Editing an antibody against a HicA family toxin

The target was a HicA family toxin from a type II toxin-antitoxin system of Sphingomonadaceae, possibly a single domain of that protein.

Target sequence: MTSGELKDLFLSTLVREAGGTRRHWRLVVGDLKIYSLDTHPHCNWSVTPSGSSAATGEVERVADALRARHPVIRD

The binder was an antibody Fv, made of a heavy and a light variable domain.

Starting design: VH: EVQLVESGGGLVQPGGSLRLSCAASGFDVYDFAIHWVRQAPGKGLEWVASIFLVILRRSYADSVKGRFTISADTSKNTAYLQMNSLRAEDTAVYYCAREYDRYLDYWGQGTLVTVSS VL: DIQMTQSPSSLSASVGDRVTITCRASQSIGNYLAWYQQKPGKAPKLLIYSADNLQSGVPSRFSGSRSGTDFTLTISSLQPEDFATYYCQQSGTRLWTFGQGTKVEIK

The two are predicted to dock like this:
């Protein structure tokens, strides 16, 4: 799974579950940070959402669920 | 590349049971909601059920609630529809479909279920 | 439950005609409406998503629009391959519903 595919999953999941638009959620989610597997072998990505506490809370809930299935991103 | 293939349809008596399978390829069933939509012969489309594993949510149409159970097995990349207490009005072609952004972007070709004495 | 009232139930038109199909939602669903095309013996195919966005690979003669709870699918110049049944579908709630369908027949 690539970082682009993971971001796409974030956006589609948020639209499905919380409503709103992909454009709105793209701004809330921001850019994914990808780390080297040499330093982060168990989970090599993070997200730092920005916006209201409700919006950032939804992103963090989705992040926990996607991390459980997709902890490692390659390119 | 994205494909869904339904199987398990057939002839069953009223009150009987049947399990449909939806084998997915080209994507992970964990990541996308999977829906079942049915179509009685000569009739329109009727939404039946959905499963979304990311947040562990299942939803059912009122007409099937309590009789049908949707599930998924990520190790086989397959969703299932367990149909119990079948009735003649459950006779239909059953499609599985993938949800993307609240719309069904890929559909299987369907499997026919006939409930008849 | 949100009801989708689709009209007309059927229509006949000639090749080259402009065809308009409407769906009315019983309550607000925002832009959460899709249009599907289904040919006999085949699975439905997504045409329009989010009320007015054309799905990839769908001819540009298809378009969608929204006015409040009224949604319209337009075929600007009907072609022989457009003979099919068209369904709208709302996803404004977790309990999805389809319109009853519009059968388009070519004269």
């Amino acid at each position: 799974m690539t970082s682009g595919e993971l971001k796409d999953l974030f956006l589609s999941t948020l639209v499905r579950e919380a409503g709103g638009t992909r454009r709105h959620w793209r701004l809330v989610v921001g850019d994914l940070k990808i780390y080297s597997l040499d330093t982060h072998p168990h989970c090599n990505w993070s997200v730092t959402p920005s916006g209201s506490s409700a919006a950032t809370g939804e992103v963090e809930r989705v992040a926990d669920a996607l991390r459980a299935r997709h902890p490692v991103i390659r390119d | 590349e994205v494909q869904l293939v339904e199987s398990g349809g057939g002839l069953v008596q009223p009150g009987g049971s049947l399990r449909l399978s939806c084998a997915a390829s080209g994507f992970d069933v964990y990541d996308f909601a999977i829906h079942w939509v049915r179509q009685a012969p000569g009739k329109g489309l009727e939404w039946v059920a959905s499963i979304f594993l990311v947040i562990l949510r299942r939803s059912y149409a009122d007409s099937v609630k309590g009789r049908f159970t949707i599930s998924a097995d990520t190790s086989k990349n397959t969703a299932y529809l367990q149909m119990n207490s079948l009735r003649a009005e459950d006779t239909a072609v059953y499609y599985c479909a993938r949800e993307y952004d609240r719309y069904l972007d890929y559909w299987g070709q369907g499997t026919l279920v006939t409930v008849s004495s | 439950d949100i009801q989708m009232t689709q009209s007309p139930s059927s229509l006949s038109a000639s090749v080259g005609d402009r065809v308009t199909i409407t769906c009315r939602a019983s309550q607000s669903i925002g832009n959460y409406l899709a249009w599907y095309q289904q040919k006999p013996g085949k699975a439905p195919k997504l045409l329009i998503y989010s009320a007015d966005n054309l799905q990839s690979g769908v001819p540009s003669r298809f378009s969608g629009s929204r006015s409040g709870t009224d949604f319209t699918l337009t075929i600007s110049s009907l072609q022989p391959e457009d003979f099919a049944t068209y369904y709208c579908q709302q996803s404004g709630t977790r309990l999805w519903t389809f319109g009853q369908g519009t059968k388009v027949e070519i004269k």

The site on the target was mostly helical. It included the charged D8, R16, E17, R22, R61 and R69, the nonpolar L9 and L66, and the small polar S12 and T13, with H70 in a loop. Residues are numbered sequentially along each chain, not by an antibody convention.

All structures and binding effects here were computed, not measured in a laboratory. Each variant was built on and compared with the best design so far, called the reference.

Variant 1. The edit was heavy F32H in CDR-H1, where the phenylalanine had no steady contact with the target. Next to the reference, the variant was predicted to bind about equally well. Histidine made no steady contact either, which probably explained the indifference. The edit was not kept.

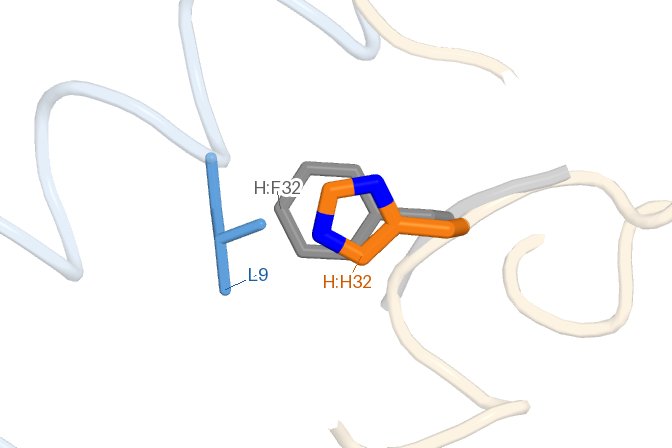
Heavy F32H near target L9, with the old side chain gray, the new one orange and target residues blue. The close-ups each come from a single predicted structure, whose polar contacts are dashed; the text counts only contacts that most of the models share.

Variant 2. Heavy Y30Q, D31N and Y100E came together. In CDR-H1, Y30 had hydrogen-bonded to the backbone of target A65 and rested against R69, while D31 had touched target L9 and hydrogen-bonded to H70. In CDR-H3, Y100 had hydrogen-bonded to target D8 and R22 and touched S12. Predicted binding declined sharply, and the edits were dropped. The variant could not be placed reliably on the target. A glutamate beside target D8 might have been repelled, but no single edit could be blamed.

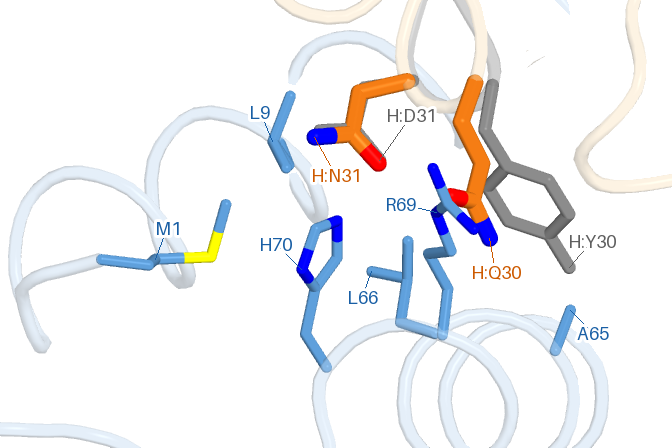
Heavy D31N and Y30Q, laid onto the reference pose, with target L9, A65, R69 and H70.

Variant 3. This combined heavy Y30L, F52E and R102Q. Y30 had contacted target A65 and R69, F52 in CDR-H2 had lain across target T13, R16 and E17, and R102 in CDR-H3 had hydrogen-bonded to the backbone of target V15 and R16. With these edits applied, predicted binding was greatly reduced, and none was kept. The binding geometry became uncertain. Plausible causes included placing an acid beside target E17 and losing arginine's long reach to the backbone.

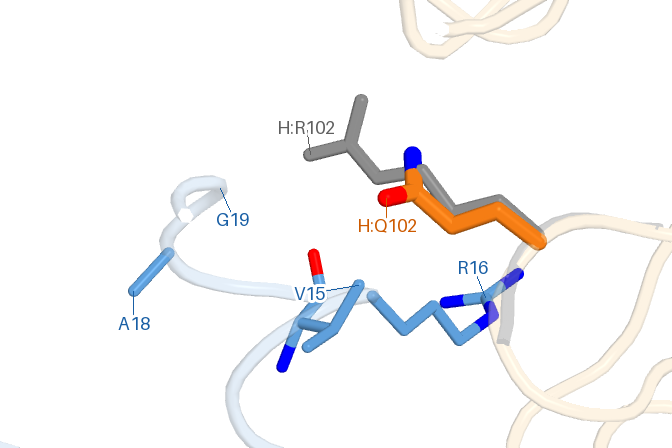
Heavy R102Q, laid onto the reference pose, with target V15, R16, A18 and G19.

Variant 4. The change was light D52S in CDR-L2, where the aspartate had no lasting target contact. The computed verdict was roughly neutral for binding. Serine also stayed clear of the target, so the lost charge apparently mattered little. The reference stood.

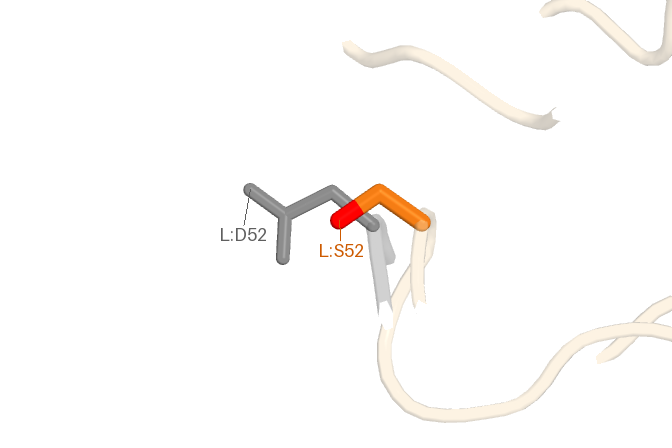
Light D52S, with no target residue close enough to be drawn.

Variant 5. Here heavy F52L was examined, replacing the ring that spanned target T13, R16 and E17. Predicted binding was diminished, and the edit was set aside. Leucine reached only target R16. Being hydrophobic was apparently not enough: a broad, flat ring probably covered this stretch of helix better than a branched chain.

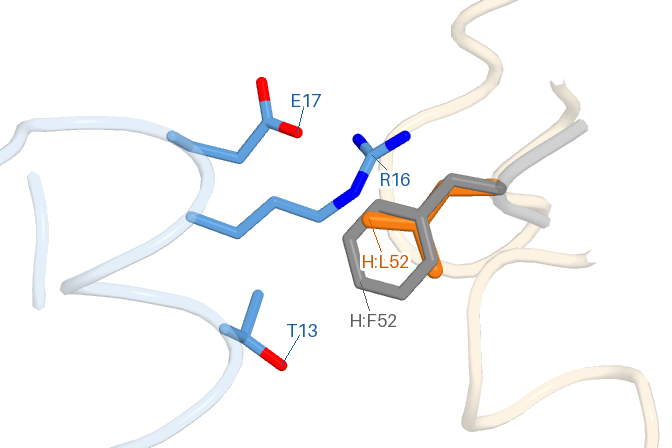
Heavy F52L with target T13, R16 and E17.

Variant 6. Heavy Y30F was joined by light D52S and R94F. Heavy Y30 had contacted target A65 and R69, while neither light residue had a steady contact. The result was a predicted affinity gain, and the variant became the reference with all three edits. Heavy F30 gave up the hydrogen bond but stayed against target R69. Light F94, in CDR-L3, now met target E17, perhaps covering the nonpolar stem of its side chain. Since light D52S had been neutral alone, the gain likely came from one or both phenylalanines.

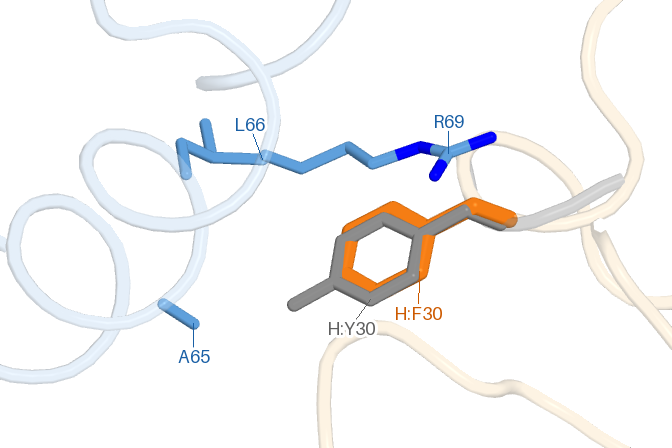
Heavy Y30F with target A65, L66 and R69.

Variant 7. The edits were heavy F30Y, D31S and Y100K. F30 had rested on target R69, D31 had engaged target L9 and H70, and Y100 had hydrogen-bonded to target D8 and R22. The variant was predicted to bind worse than the reference, which stood. Y30 touched target R69 and H70, but S31 kept only L9. K100 formed a salt bridge with target D8 and a hydrogen bond to S12, yet brought its positive charge close to R22. That repulsion, or the lost hydrogen bond to H70, may have outweighed the gains.

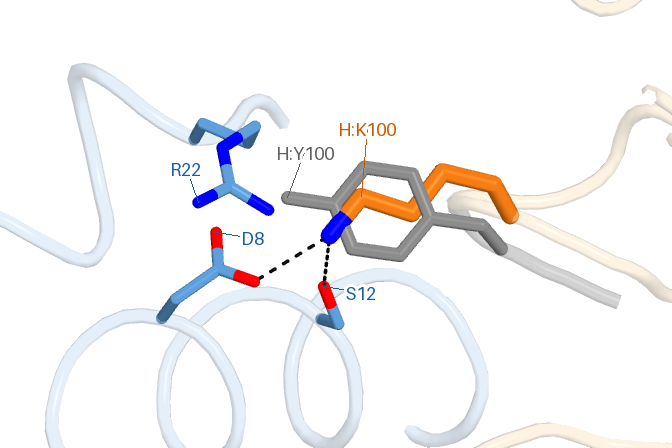
Heavy Y100K with target D8, S12 and R22.

Variant 8. Heavy V54A and R102A shortened the CDR-H2 valine that touched target L66 and the arginine that bonded to the backbone of target V15 and R16. When they were introduced, predicted binding fell steeply, and both were discarded. No dependable complex emerged. Alanine presumably could supply neither the nonpolar bulk nor the hydrogen bonds, though the two losses were not separated.

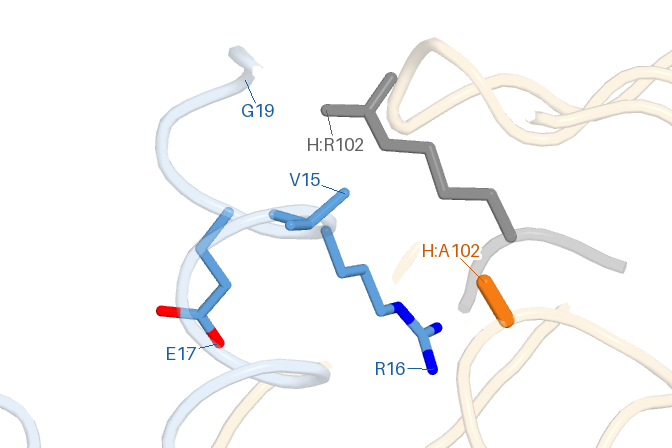
Heavy R102A with target V15, R16, E17 and G19.

Variant 9. Heavy V54P was paired with light F94W, at positions that had touched target L66 and E17 respectively. With both applied, binding was expected to be much weaker, and neither was kept. The model could not settle on how the variant sat. Proline might have distorted CDR-H2, or tryptophan might have been too large for its space.

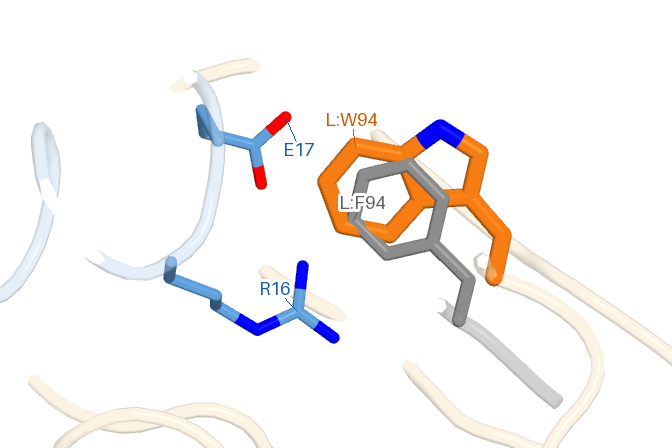
Light F94W with target R16 and E17.

Variant 10. The changes were heavy I55V in CDR-H2 and heavy Y103R in CDR-H3. I55 had touched target E17 and R61, and Y103 had no steady contact. The computed verdict was stabilizing for binding, and both edits entered the reference. The smaller V55 kept target E17 but no longer reached R61, while R103 made no steady contact. These contacts did not explain the gain, and neither edit was tested alone.

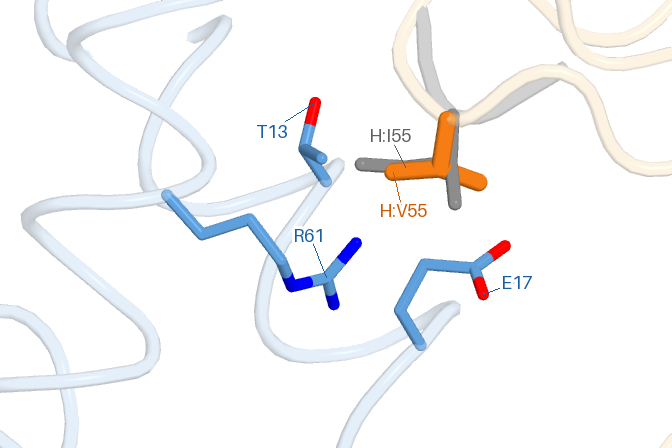
Heavy I55V with target T13, E17 and R61.

Variant 11. Here heavy D28E and R57D were examined with light Y32L. Heavy D28, in CDR-H1, had formed a salt bridge with target R69. Heavy R57, in CDR-H2, had formed one with target E17 while sitting near the like-charged R16. Light Y32, in CDR-L1, had hydrogen-bonded to the backbone of target G20. Predicted binding was greatly diminished, and the edits were dropped. Heavy E28 kept its bridge, but light L32 made no steady contact and light F94 lost target E17. Heavy D57 paired with target R16 but now faced the like-charged E17. The charge reversal was a plausible culprit, though it was not isolated.

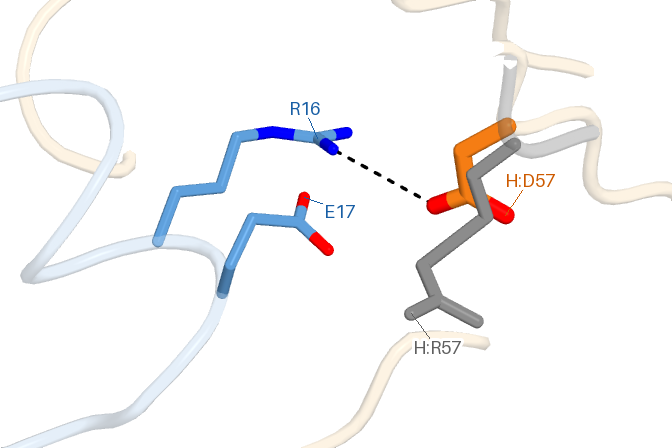
Heavy R57D with target R16 and E17.

Variant 12. Heavy F30Q replaced the ring lying against target R69. Predicted affinity was about level, so the reference stood. Glutamine only grazed target R69 and H70, and heavy D28 lost its salt bridge, but the backbone of heavy L53 gained a hydrogen bond to target R69. That new bond may have compensated, and a ring did not appear essential here.

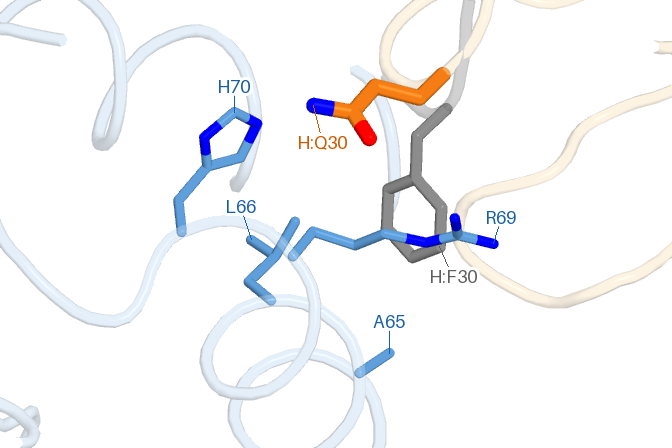
Heavy F30Q with target A65, L66, R69 and H70.

Variant 13. Heavy D31G removed the side chain that touched target L9 and hydrogen-bonded to H70. Next to the reference, the variant was predicted to bind worse and was not kept. Glycine merely brushed target L9, and a new hydrogen bond from heavy D101 to target S12 did not make up the difference. Losing H70 was a likely cause, although glycine might also have loosened the loop.

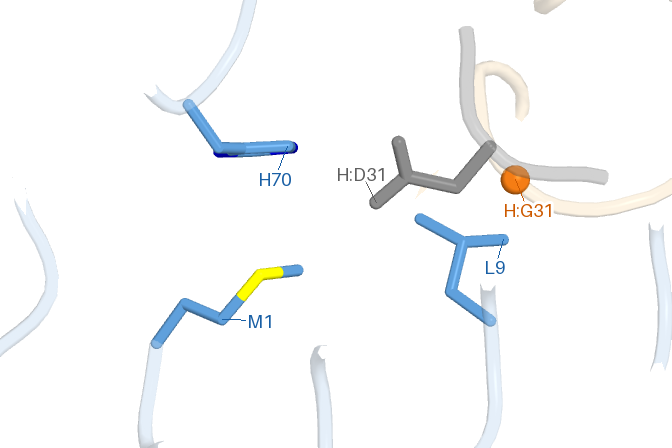
Heavy D31G with target M1, L9 and H70.

Variant 14. Heavy D31S put a small polar residue in place of the same aspartate, the partner of target L9 and H70. Predicted binding declined, and the reference stood. Serine kept target L9 but missed H70. New contacts elsewhere, including hydrogen bonds from heavy S50 to target R16 and heavy D101 to target S12, were not enough. Together with glycine, this suggested that aspartate's reach or charge toward H70 mattered, and that this edit could have contributed in variant 7.

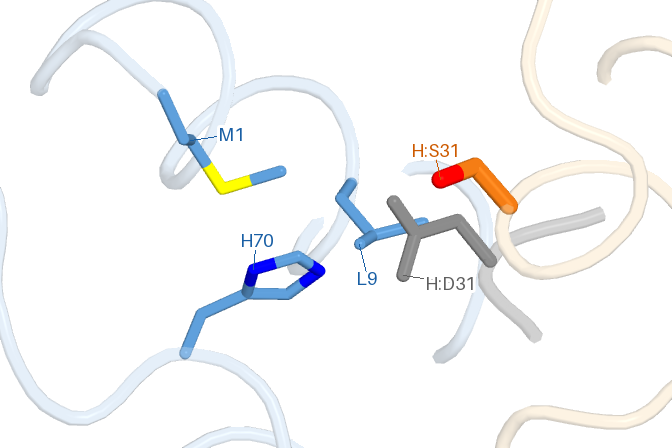
Heavy D31S with target M1, L9 and H70.

Variant 15. Heavy F30Y and D31A came with light F94R. The old residues had contacted, in turn, target R69, target L9 and H70, and target E17. With these edits applied, predicted binding was sharply reduced, and none was kept. Heavy Y30 touched target R69 and H70, while heavy A31 kept only L9. Light R94 formed a salt bridge with target E17, but heavy F52 lost its contact there. The variant both undid the phenylalanines of variant 6 and removed the aspartate, so the costs may have added up despite the new bridge.

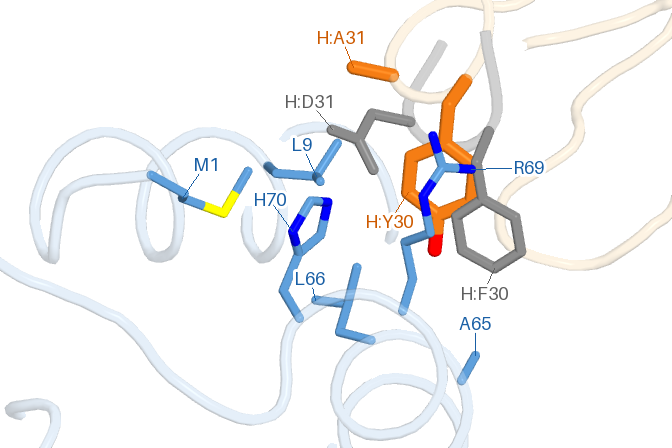
Heavy F30Y and D31A with target L9, A65, R69 and H70.

Variant 16. The change was light Y32N, replacing the tyrosine that hydrogen-bonded to the backbone of target G20. The computed verdict was favorable for binding, and the variant became the reference. Asparagine made no steady contact, and heavy A33 and R102 stopped pressing against target R16. The contacts offered no explanation for the gain, but the bond to G20 seemed dispensable, making its loss an unlikely cause of the result in variant 11.

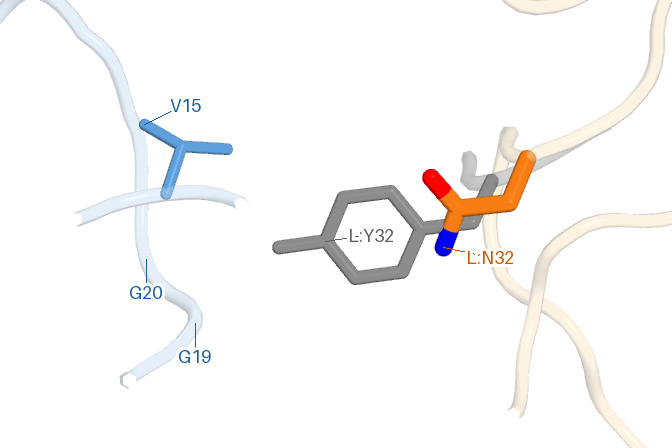
Light Y32N with target V15, G19 and G20.

Variant 17. Here heavy D28T was examined, replacing the acid paired with target R69. Predicted binding was greatly diminished, and the edit was rejected. Threonine hardly reached target R69, and heavy T74 in the framework lost it too, although heavy A33 regained target R16. Variant 12 had lost the same salt bridge without penalty, but had gained another hydrogen bond to R69. The arginine therefore seemed to need a polar partner, and here it received no replacement.

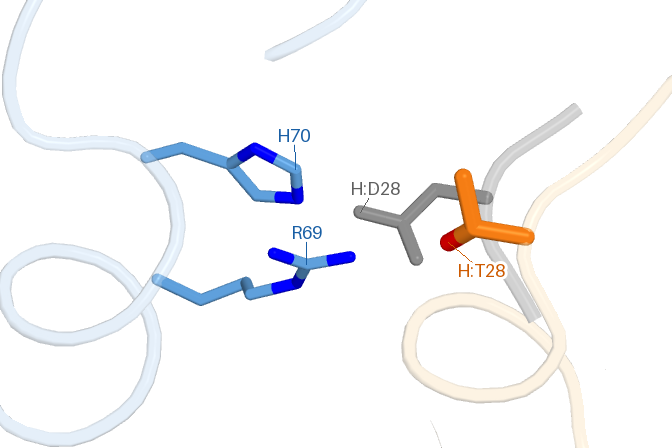
Heavy D28T with target R69 and H70.

The best design overall was variant 16, which carried heavy Y30F, I55V and Y103R and light Y32N, D52S and R94F. It was predicted to bind far better than the starting design, with a confidently modelled interface.

Final design: VH: EVQLVESGGGLVQPGGSLRLSCAASGFDVFDFAIHWVRQAPGKGLEWVASIFLVVLRRSYADSVKGRFTISADTSKNTAYLQMNSLRAEDTAVYYCAREYDRRLDYWGQGTLVTVSS VL: DIQMTQSPSSLSASVGDRVTITCRASQSIGNNLAWYQQKPGKAPKLLIYSASNLQSGVPSRFSGSRSGTDFTLTISSLQPEDFATYYCQQSGTFLWTFGQGTKVEIK

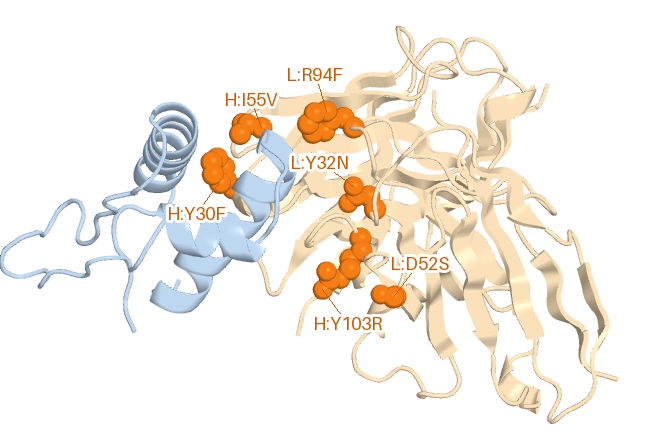
The final complex, with the target pale blue, the binder pale orange and side chains that differ from the start as orange spheres.

The predictions favored a binder whose heavy chain carried most of the interface. The clearest preferences, each from single edits, were an acid at heavy 28 for target R69, aspartate at heavy 31 for target H70, and an aromatic ring at heavy 52 across target T13, R16 and E17. Heavy 30 accepted phenylalanine or glutamine, and light 32 did better with asparagine than tyrosine.

With less certainty, they favored keeping valines at heavy 54 and 55 and phenylalanine at light 94 for nonpolar contact, heavy R57 for target E17, heavy Y100 for target D8, and heavy R102 for the backbone of target V15 and R16. Heavy E99 and D101 formed salt bridges with target R16 and R22 but were never edited.

The predictions argued against shrinking heavy 31, neutralizing heavy 28 or giving up the ring at heavy 52. They also suggested caution with new charges where the target set opposite charges close together, as at R16 and E17 or D8 and R22, because a salt bridge to one could bring repulsion from the other.